User: A proline set directly after another proline marks the loop where an antibody Fv is modelled against my target, a bacterial ArsR family transcriptional regulator.

The target sequence is: MINKRILDINKALSNATRINILKWLKDPEGNFPPHKDLGHFNDGVCGQNIQIKSGLSQPTISHYLSGMHRAGLLISTRHGKWTYFKRNEKVIKEYLNTLHQEL

The starting antibody is: VH: QVQLVQSGAEVKKPGASVKVSCKAFGYTFTNRVLHWVRQAPGQGLEWVGWIWPGTGETNYAQKFQGRVTMTRDTSISTAYMELSRLRSDDTAVYYCARTSGRDSRLAIWGQGTMVTVSS VL: DIQMTQSPSSVSASVGDRVTIACRASESISKYLNWYQQRPGKAPQLLIYAASKLHSGVPSRFSGSGSGTDFTLTINSLQPEDFATYYCQQAGSGQRTFGGGTKLEIK

Computed backbone of the complex, before any changes:
Amino acid sequence: MINKRILDINKALSNATRINILKWLKDPEGNFPPHKDLGHFNDGVCGQNIQIKSGLSQPTISHYLSGMHRAGLLISTRHGKWTYFKRNEKVIKEYLNTLHQEL
Amino acid sequence: QVQLVQSGAEVKKPGASVKVSCKAFGYTFTNRVLHWVRQAPGQGLEWVGWIWPGTGETNYAQKFQGRVTMTRDTSISTAYMELSRLRSDDTAVYYCARTSGRDSRLAIWGQGTMVTVSS
Amino acid sequence: DIQMTQSPSSVSASVGDRVTIACRASESISKYLNWYQQRPGKAPQLLIYAASKLHSGVPSRFSGSGSGTDFTLTINSLQPEDFATYYCQQAGSGQRTFGGGTKLEIK
């Protein structure tokens, strides 16, 4: 069953950098330093570190992360002035299962 | 096997510097953070800081800020901790330890390096 | 820095006893607390992470509990190899800190 969520995810993933963000977040400890304020990756990776690794501007990465969050692909958590992002594994699993069954 | 092998014992005079090495085996050196932890004789564990070998980024305990420098050489999978302006209360065993998992637990420890600071 | 207060500083017990060691953080660290065992002359070894999860190869007689500021390590039915020093470590902030340690001695 194809619904609006599936189409929104398709649109969010129609960009190589946004796909790479999901790939990097599969192994945050191998792709990023921990943020000095937390020292761990339990809530994901600070948006600043994602921007640095992407090599793109802060406004561009902020726009990408916001869109991926709205599509349900990312979970965001705020600690102090910093926002951390991790994969929404439930949504990603449901999306992949739906595609497997329908396509 | 994942293993951390440290350099041998050092004896130094007050005011000198020491550089301890930690060579990593059995994993991709740039993919995990290395911590340094010390233990003075008969005392507890004390965190010194960490280095991420991917870019060389560091985070130091406030107590050691300005005296400790952590570096790495990715070509030989080796991390270093240098402590300057040594004093007698820096006498300790210095351990390197690698993180595991997203919680950054210290699952793999080196054998330790005794640093003795005496006149 | 988050201060970690560990109690007792030492405990005497017999093989077969149950021992509980406490660790208190000066502010909430959620469940980001680790426990390490150190035998004399050896490097520390990870026992428990995330307050209650056993590290691979750790016997089930070890257990951890707690969240927020108050944590415990429990050893059920002590064995001769369990006489060592135990350290808690907070991993809830970027400045890691250890408790002062608890030496477990044979009675």
């Amino acid at each position: 069953m194809i619904n609006k969520r599936i189409l929104d995810i398709n649109k969010a993933l129609s960009n190589a950098t946004r796909i790479n963000i999901l790939k990097w977040l599969k192994d945050p400890e191998g792709n990023f330093p921990p943020h000095k304020d937390l020292g761990h990756f339990n809530d994901g990776v600070c948006g600043q570190n994602i921007q640095i690794k992407s090599g793109l501007s802060q406004p561009t990465i902020s726009h990408y992360l916001s869109g991926m969050h709205r599509a349900g692909l990312l979970i965001s958590t705020r600690h102090g002035k910093w926002t951390y992002f991790k994969r929404n594994e439930k949504v990603i699993k449901e999306y992949l299962n739906t595609l497997h069954q329908e396509l | 096997q994942v293993q951390l092998v440290q350099s041998g014992a050092e004896v130094k005079k007050p005011g000198a510097s020491v550089k301890v090495s930690c060579k990593a085996f059995g994993y991709t050196f740039t993919n995990r953070v290395l911590h340094w932890v010390r233990q003075a004789p008969g005392q507890g564990l004390e965190w010194v800081g960490w280095i991420w070998p991917g870019t060389g980024e560091t985070n130091y305990a406030q107590k050691f800020q300005g005296r400790v420098t952590m570096t790495r050489d990715t070509s030989i999978s080796t991390a270093y901790m240098e402590l300057s302006r040594l004093r007698s209360d820096d006498t300790a065993v210095y351990y390197c330890a690698r993180t595991s998992g997203r919680d950054s637990r210290l699952a793999i420890w080196g054998q330790g390096t005794m640093v003795t600071v005496s006149s | 820095d988050i201060q970690m207060t560990q109690s007792p500083s030492s405990v005497s017990a017999s093989v077969g006893d149950r021992v509980t060691i406490a660790c208190r953080a000066s502010e909430s660290i959620s469940k980001y607390l680790n426990w390490y065992q150190q035998r004399p002359g050896k490097a520390p070894q990870l026992l428990i992470y995330a307050a209650s999860k056993l590290h691979s190869g750790v016997p089930s007689r070890f257990s951890g509990s707690g969240s927020g500021t108050d944590f415990t390590l429990t050893i059920n039915s002590l064995q001769p190899e369990d006489f060592a020093t135990y350290y808690c470590q907070q991993a809830g902030s970027g400045q890691r800190t250890f408790g002062g340690g608890t030496k477990l001695e044979i009675k």

How do the two meet?

Advisor: All structures and binding outcomes here are computed predictions, with no assay behind them. The site runs from target L25 to N42, a helical stretch followed by a loop containing P33 and P34. The heavy chain covers the helix and prolines, and both chains meet the loop's far end. Numbering is sequential along each chain, with no antibody scheme applied. Each design is compared with the template, the best design so far, initially your starting antibody.

User: Heavy-chain W52 lies against target N31, F32 and P33, and light-chain R96 hydrogen-bonds to the target G39 backbone. What is the expected outcome of heavy-chain W52→F/light-chain R96→K?

Advisor: Binding is likely comparable to the template, which stays. Phenylalanine touches the same three residues, lysine keeps the hydrogen bond, and heavy-chain W50 picks up target P33. In this combination, a smaller ring and another cation seem to do the same jobs.

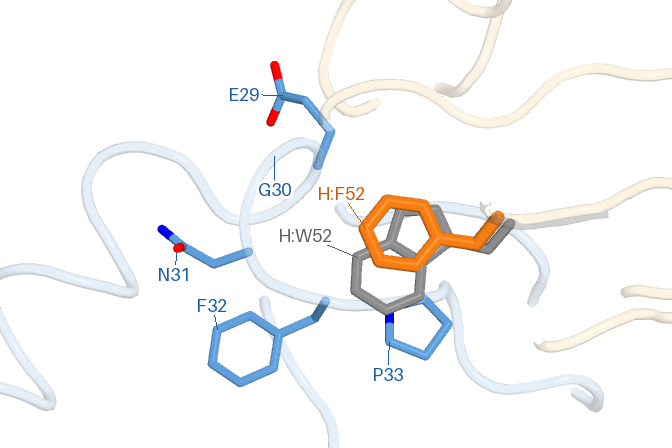
Heavy-chain W52→F beside target N31, F32 and P33, with the old side chain gray, the new one orange and target residues blue. Each close-up shows one of several predicted models, with close polar atoms joined by dashes; the discussion ignores those that don't recur across predictions.

User: Heavy-chain N31 touches target G30, and light-chain G94 shares a backbone hydrogen bond with target D37. Does heavy-chain N31→K/light-chain G94→Q cost us anything?

Advisor: Yes, predicted binding drops, so neither is kept. Lysine still touches target G30, but glutamine trades the D37 bond for bonds to the target H35 and K36 backbone and contact with L38. Heavy-chain contacts shift too, with V33 leaving target P34. A side chain in place of glycine may disturb the fit, though neither mutation is tested alone.

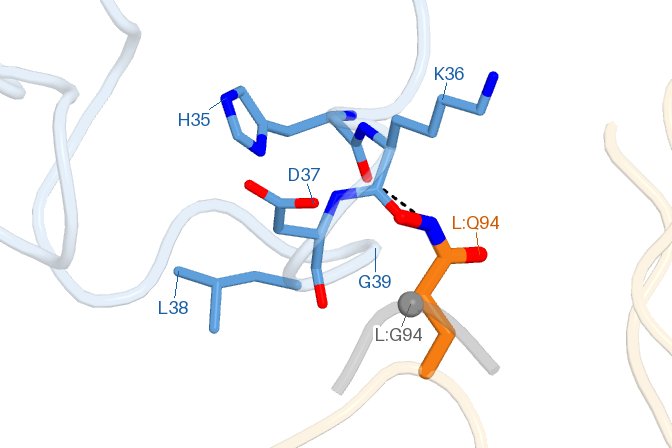
Light-chain G94→Q with target residues H35 through G39.

User: Light-chain A91 only grazes target L38 and H40. Is complex formation favoured or disfavoured by A91→T?

Advisor: Favoured, in the prediction, and this design becomes the template. Threonine rests against target G39, and their backbones form a hydrogen bond. Several heavy-chain contacts come and go as well. The somewhat larger side chain probably helps seat the light chain against this glycine, whose backbone is easy to approach.

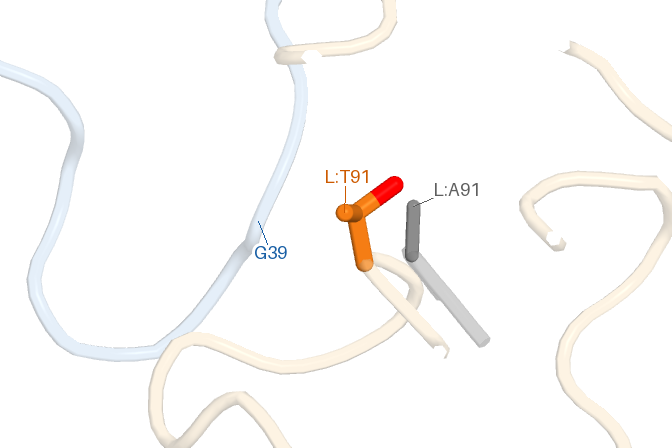
Light-chain A91→T next to target G39.

User: Heavy-chain G54 has no consistent target contact, while light-chain S93 bonds backbone to backbone with target G39. If the binder carried heavy-chain G54→D/light-chain S93→R, would binding get stronger?

Advisor: Yes, it is predicted to strengthen, and both mutations join the template. Aspartate makes no lasting contact, while arginine loses the backbone bond and merely brushes target D37, L38 and G39. Heavy-chain T58 also loses its bond to target K36. These contacts do not explain the gain, and neither mutation can take individual credit.

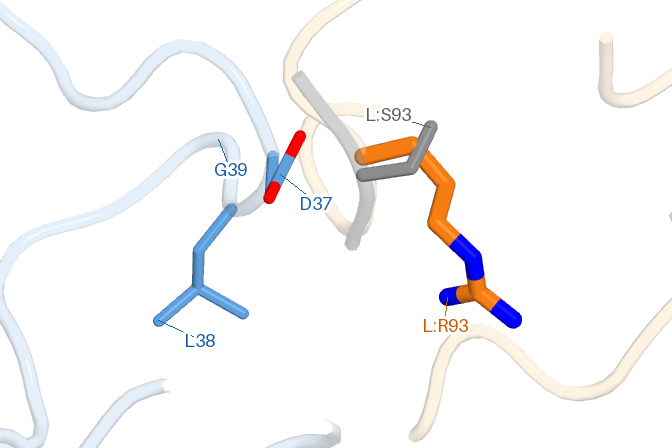
Light-chain S93→R near target D37, L38 and G39.

User: Heavy-chain R102 bonds to the target K26 and F41 backbones, touches P28 and F41, and forms a salt bridge with E29. Light-chain R93 skims target D37 through G39. How's binding affected by heavy-chain R102→N/light-chain R93→K?

Advisor: It isn't much, by the prediction, so the template stands. Asparagine keeps only the packing and backbone bond with target F41, and lysine stays as peripheral as the arginine it replaces. The long reach of heavy-chain R102 appears dispensable.

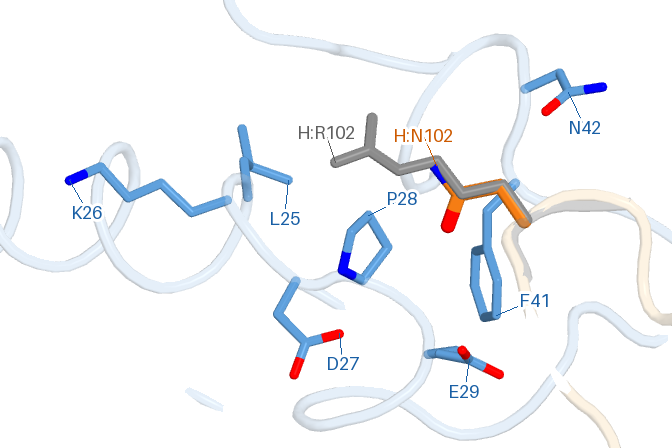
Heavy-chain R102→N with target K26, P28, E29 and F41.

User: Light-chain T91 has its backbone bond with target G39. Could T91→N weaken the interaction?

Advisor: Unlikely; it is expected to stay similar, and the template keeps threonine. Asparagine also sits against target G39 and hydrogen-bonds to its backbone, suggesting that either compact polar residue suits this spot.

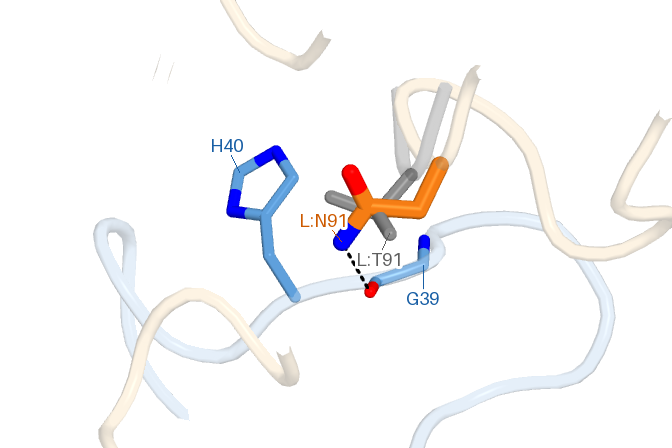
Light-chain T91→N beside target G39 and H40.

User: Heavy-chain R102 reaches target K26, P28, E29 and F41. Give me the expected outcome of R102→K.

Advisor: Likely comparable to the template, which is unchanged. Lysine lies along target P28, F41 and N42 and retains the F41 backbone bond. The K26 bond and E29 salt bridge disappear, so they probably add little, as is common for polar contacts that compete with water.

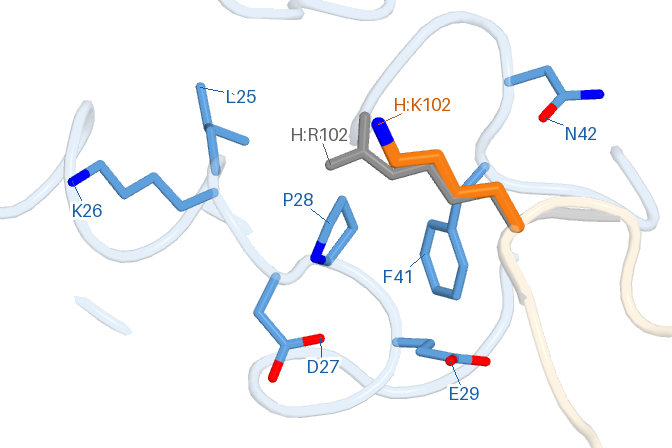
Heavy-chain R102→K among target P28, E29, F41 and N42.

User: Heavy-chain R32 forms a salt bridge with target D27 and leans on E29. Does R32→Q cost any binding?

Advisor: Yes, computed binding falls, so arginine stays. Glutamine loses the salt bridge and scarcely reaches target E29, and light-chain G94 loses its bond with target D37. This acidic patch seems to favour a long, positive side chain over a neutral amide.

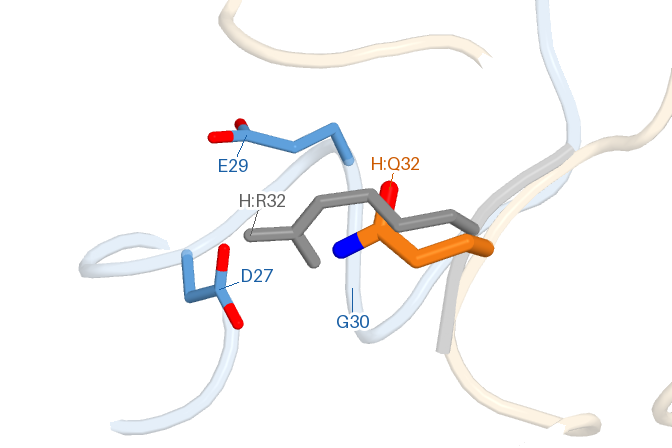
Heavy-chain R32→Q with target D27, E29 and G30.

User: Light-chain R96 contacts target G39 and bonds to its backbone. Is complex formation favoured or disfavoured by R96→K alone?

Advisor: It is predicted to be disfavoured, and the mutation is dropped. Lysine hardly meets target G39, light-chain T91 loses its bond there, and heavy-chain V33 and E57 come away from the prolines. The same mutation is tolerated alongside heavy-chain W52→F in the starting antibody, so whether lysine holds this contact may depend on the surrounding sequence.

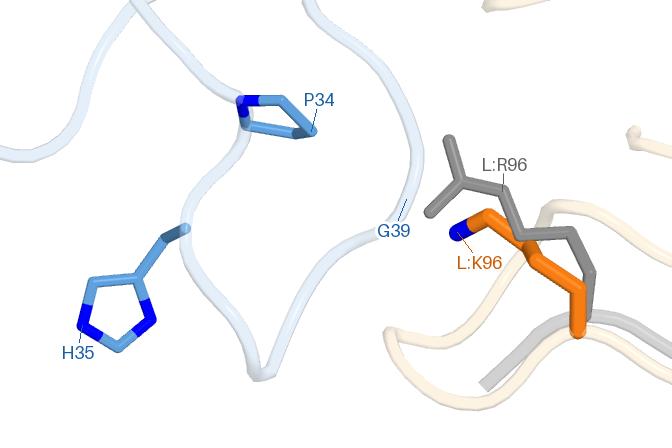
Light-chain R96→K near target P34, H35 and G39.

User: Heavy-chain G101 just brushes target E29, and light-chain K31 has no regular target contact. With heavy-chain G101→D/light-chain K31→I, would binding get stronger?

Advisor: No, it is expected to weaken instead, and neither is carried forward. Aspartate only brushes target E29 too, and isoleucine finds no steady partner. Despite some new contacts elsewhere, neighbouring heavy-chain R102 lets go of target P28 and F41, including the backbone bond. Replacing a flexible glycine with an acid near target E29 may reshape the antibody loop, although the pair leaves the cause uncertain.

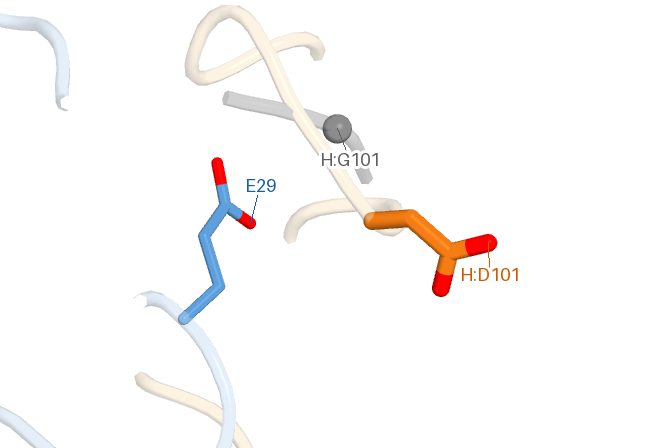
Heavy-chain G101→D beside target E29.

User: Light-chain Y32 rests on target H40 and N42 and hydrogen-bonds to N42. How's binding affected by Y32→E?

Advisor: Negatively, as modelled, so tyrosine remains. Glutamate keeps the target H40 contact and a hydrogen bond to N42, but loses the packing against N42. New heavy-chain bonds to target K36 do not make up for the change. The broad aromatic face probably supplies something a hydrogen bond alone cannot.

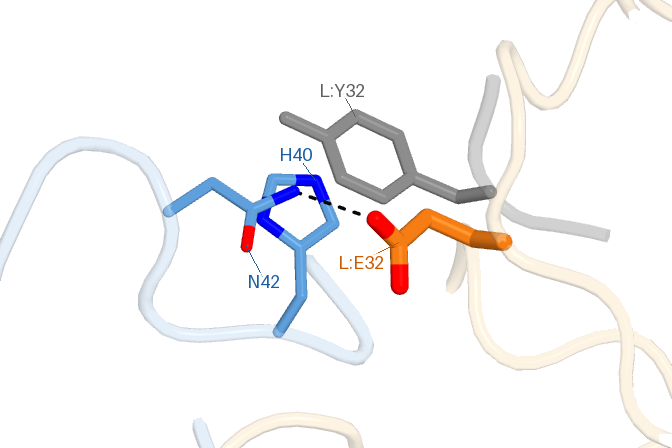
Light-chain Y32→E with target H40 and N42.

User: Back at heavy-chain R102, which spans target K26, P28, E29 and F41, could R102→G weaken the interaction?

Advisor: Yes, the prediction is that it weakens, and the template keeps arginine. Glycine retains only the backbone bond with target F41, and light-chain R96 loses its bond to target G39. Since asparagine and lysine both preserve packing against F41, the likely problem is having no side chain there, perhaps along with a floppier loop.

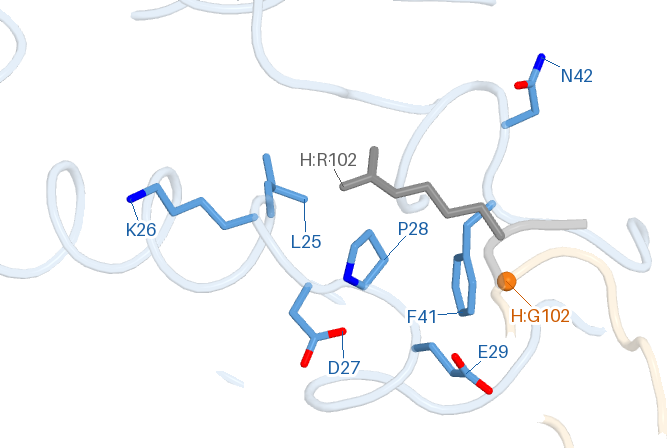
Heavy-chain R102→G near target K26, P28, E29 and F41.

User: Heavy-chain V33 sits against target P34. What outcome is expected for V33→A?

Advisor: Binding is likely improved, and this design becomes the template. Alanine still touches target P34, while heavy-chain E57 and N59 gain contact with target K36, and light-chain T91 with target G39. Trimming the branched side chain may let the target loop settle more snugly.

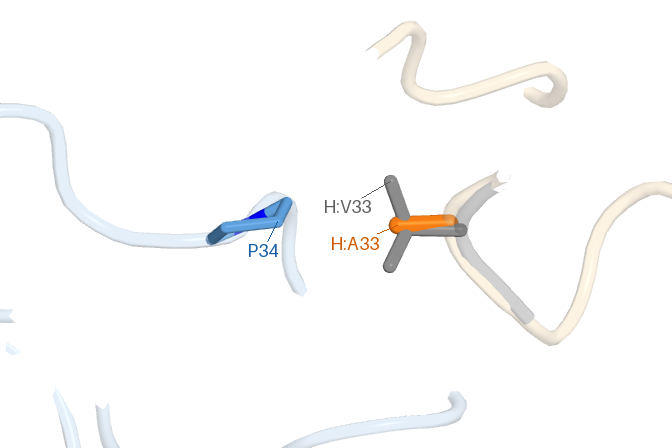
Heavy-chain V33→A next to target P34.

User: Heavy-chain R102 now touches target P28, F41 and N42 and bonds to the K26 and F41 backbones. Does R102→W cost us anything?

Advisor: No cost is predicted; binding holds, and the template stays. Tryptophan keeps all of those contacts except the K26 bond, while heavy-chain R32 and G101 gain polar links to target E29. The position seems roomy enough for a large ring without rewarding it.

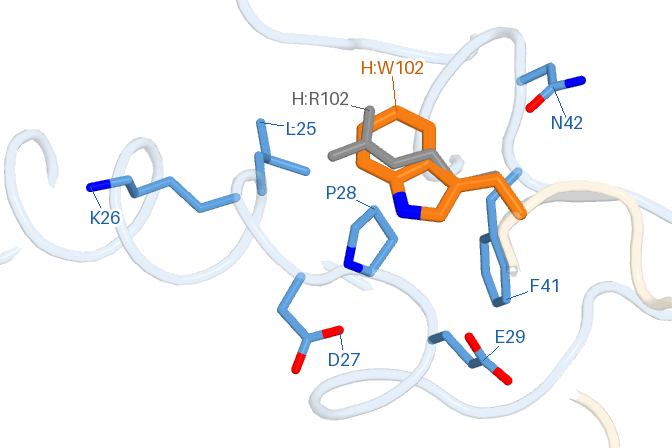
Heavy-chain R102→W among target K26, P28, F41 and N42.

User: Heavy-chain W50 covers target P33 and P34. Is complex formation favoured or disfavoured by W50→Y?

Advisor: Strongly disfavoured in the prediction, so tryptophan stays. Tyrosine reaches only target P34, heavy-chain N59 loses target K36, and light-chain R96 loses its hold on target G39. Prolines stack well on aromatic faces, and tryptophan's double ring is probably needed to span both and position the loop.

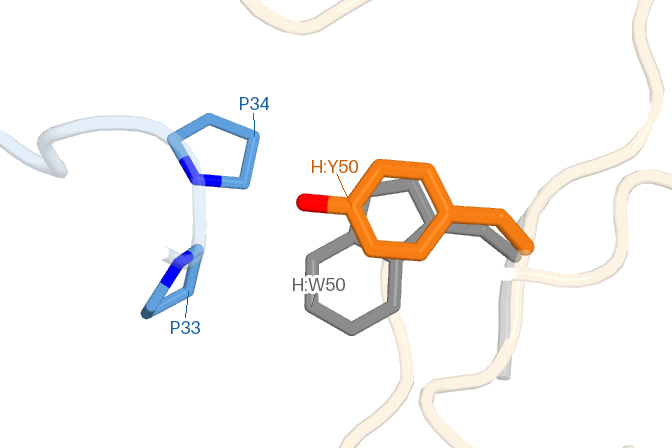
Heavy-chain W50→Y at target P33 and P34, with the old binder laid onto the new pose.

User: Heavy-chain W52 lines target G30 through P34, and R102 meets target K26, P28, F41 and N42. If the heavy chain carried W52→F/R102→T, would binding get stronger?

Advisor: No, modelled binding stays about the same, as does the template. Phenylalanine touches all five residues, again suggesting that one ring suffices there. Threonine keeps the target F41 backbone bond, contacts F41 and N42, and hydrogen-bonds to N42, consistent with many side chains serving at this position.

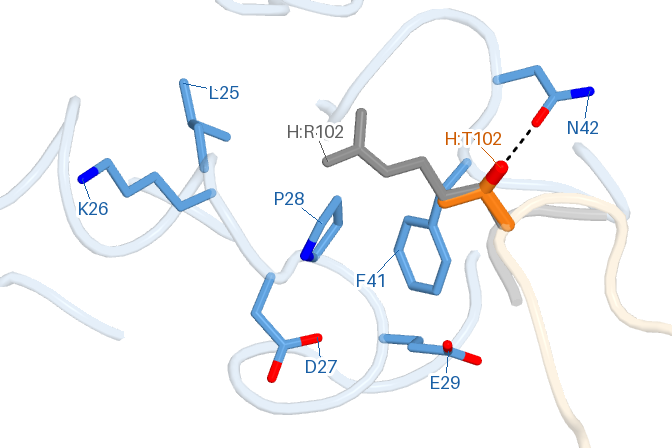
Heavy-chain R102→T with target K26, P28, F41 and N42.

User: Heavy-chain W50 and W52 together cover target G30 through P34, sharing the prolines. How's binding affected by W50→T/W52→M?

Advisor: Very negatively, according to the prediction, and both are rejected. No reliable pose emerges, so the new contacts cannot be described. Removing both aromatic faces plausibly takes away the prolines' platform, though each mutation's share is unknown.

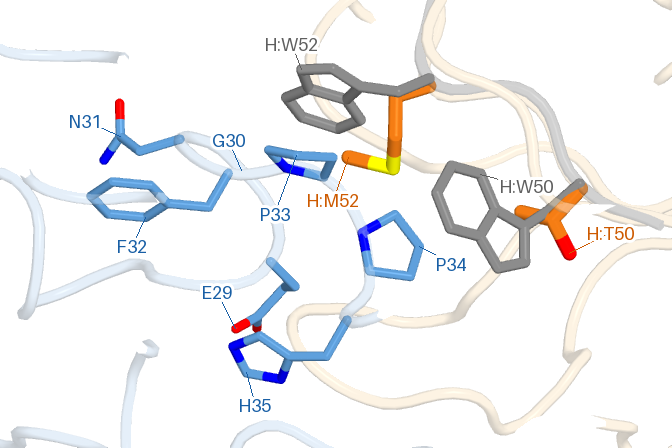
Heavy-chain W50→T/W52→M laid onto the earlier design's pose, beside target E29 through H35.

User: Light-chain R96 still touches target G39 and bonds to its backbone. Could R96→Y weaken the interaction?

Advisor: Unlikely; predicted binding stays similar, and the template is retained. Tyrosine lies against target G39 without the hydrogen bond. Light-chain R93 gains a backbone bond with that glycine, while light-chain G94 loses its bond with target D37. Taken with both lysine designs, this suggests that close contact with G39 matters more than positive charge.

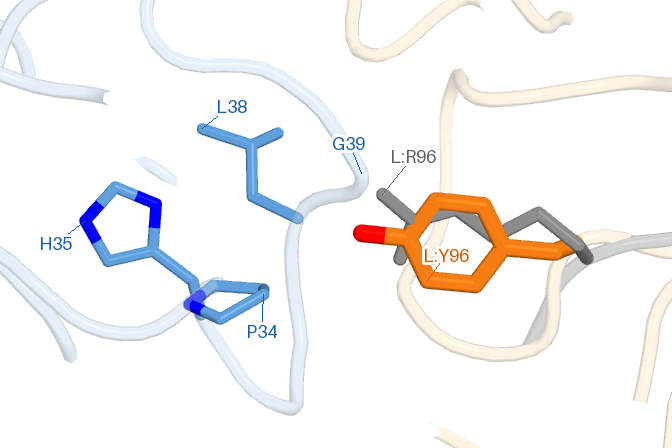
Light-chain R96→Y near target P34, H35, L38 and G39.

User: Which design comes out best, and what does this target want from a binder?

Advisor: The best carries heavy-chain V33→A/G54→D and light-chain A91→T/S93→R. It is predicted to bind far better than the starting antibody, with a confidently modelled interface.

Its sequence is: VH: QVQLVQSGAEVKKPGASVKVSCKAFGYTFTNRALHWVRQAPGQGLEWVGWIWPDTGETNYAQKFQGRVTMTRDTSISTAYMELSRLRSDDTAVYYCARTSGRDSRLAIWGQGTMVTVSS VL: DIQMTQSPSSVSASVGDRVTIACRASESISKYLNWYQQRPGKAPQLLIYAASKLHSGVPSRFSGSGSGTDFTLTINSLQPEDFATYYCQQTGRGQRTFGGGTKLEIK

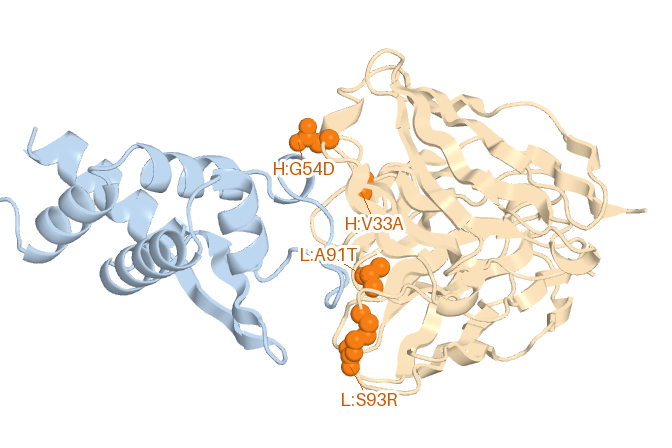
The whole final complex, with the target pale blue, the binder pale orange and side chains that differ from the start as orange spheres.

The predictions favour an aromatic platform for target P33 and P34: tryptophan at heavy-chain 50, tryptophan or phenylalanine at 52, and a small alanine at 33. They also favour arginine at heavy-chain 32, facing target D27, and tyrosine at light-chain 32, against target H40 and N42.

Around target G39, they favour close contact from threonine or asparagine at light-chain 91 and arginine or tyrosine at 96. Heavy-chain 102 accepts varied side chains that lie against target F41. Heavy-chain D54 and light-chain R93 are supported only as a pair.

The changes to avoid most are shrinking heavy-chain W50 or removing both aromatics from the platform. The predictions also disfavour glutamine at heavy-chain 32, glycine at heavy-chain 102, glutamate at light-chain 32 and, as a lone mutation, lysine at light-chain 96. Glycine looks safest at heavy-chain 101 and light-chain 94, though that evidence comes from paired mutations.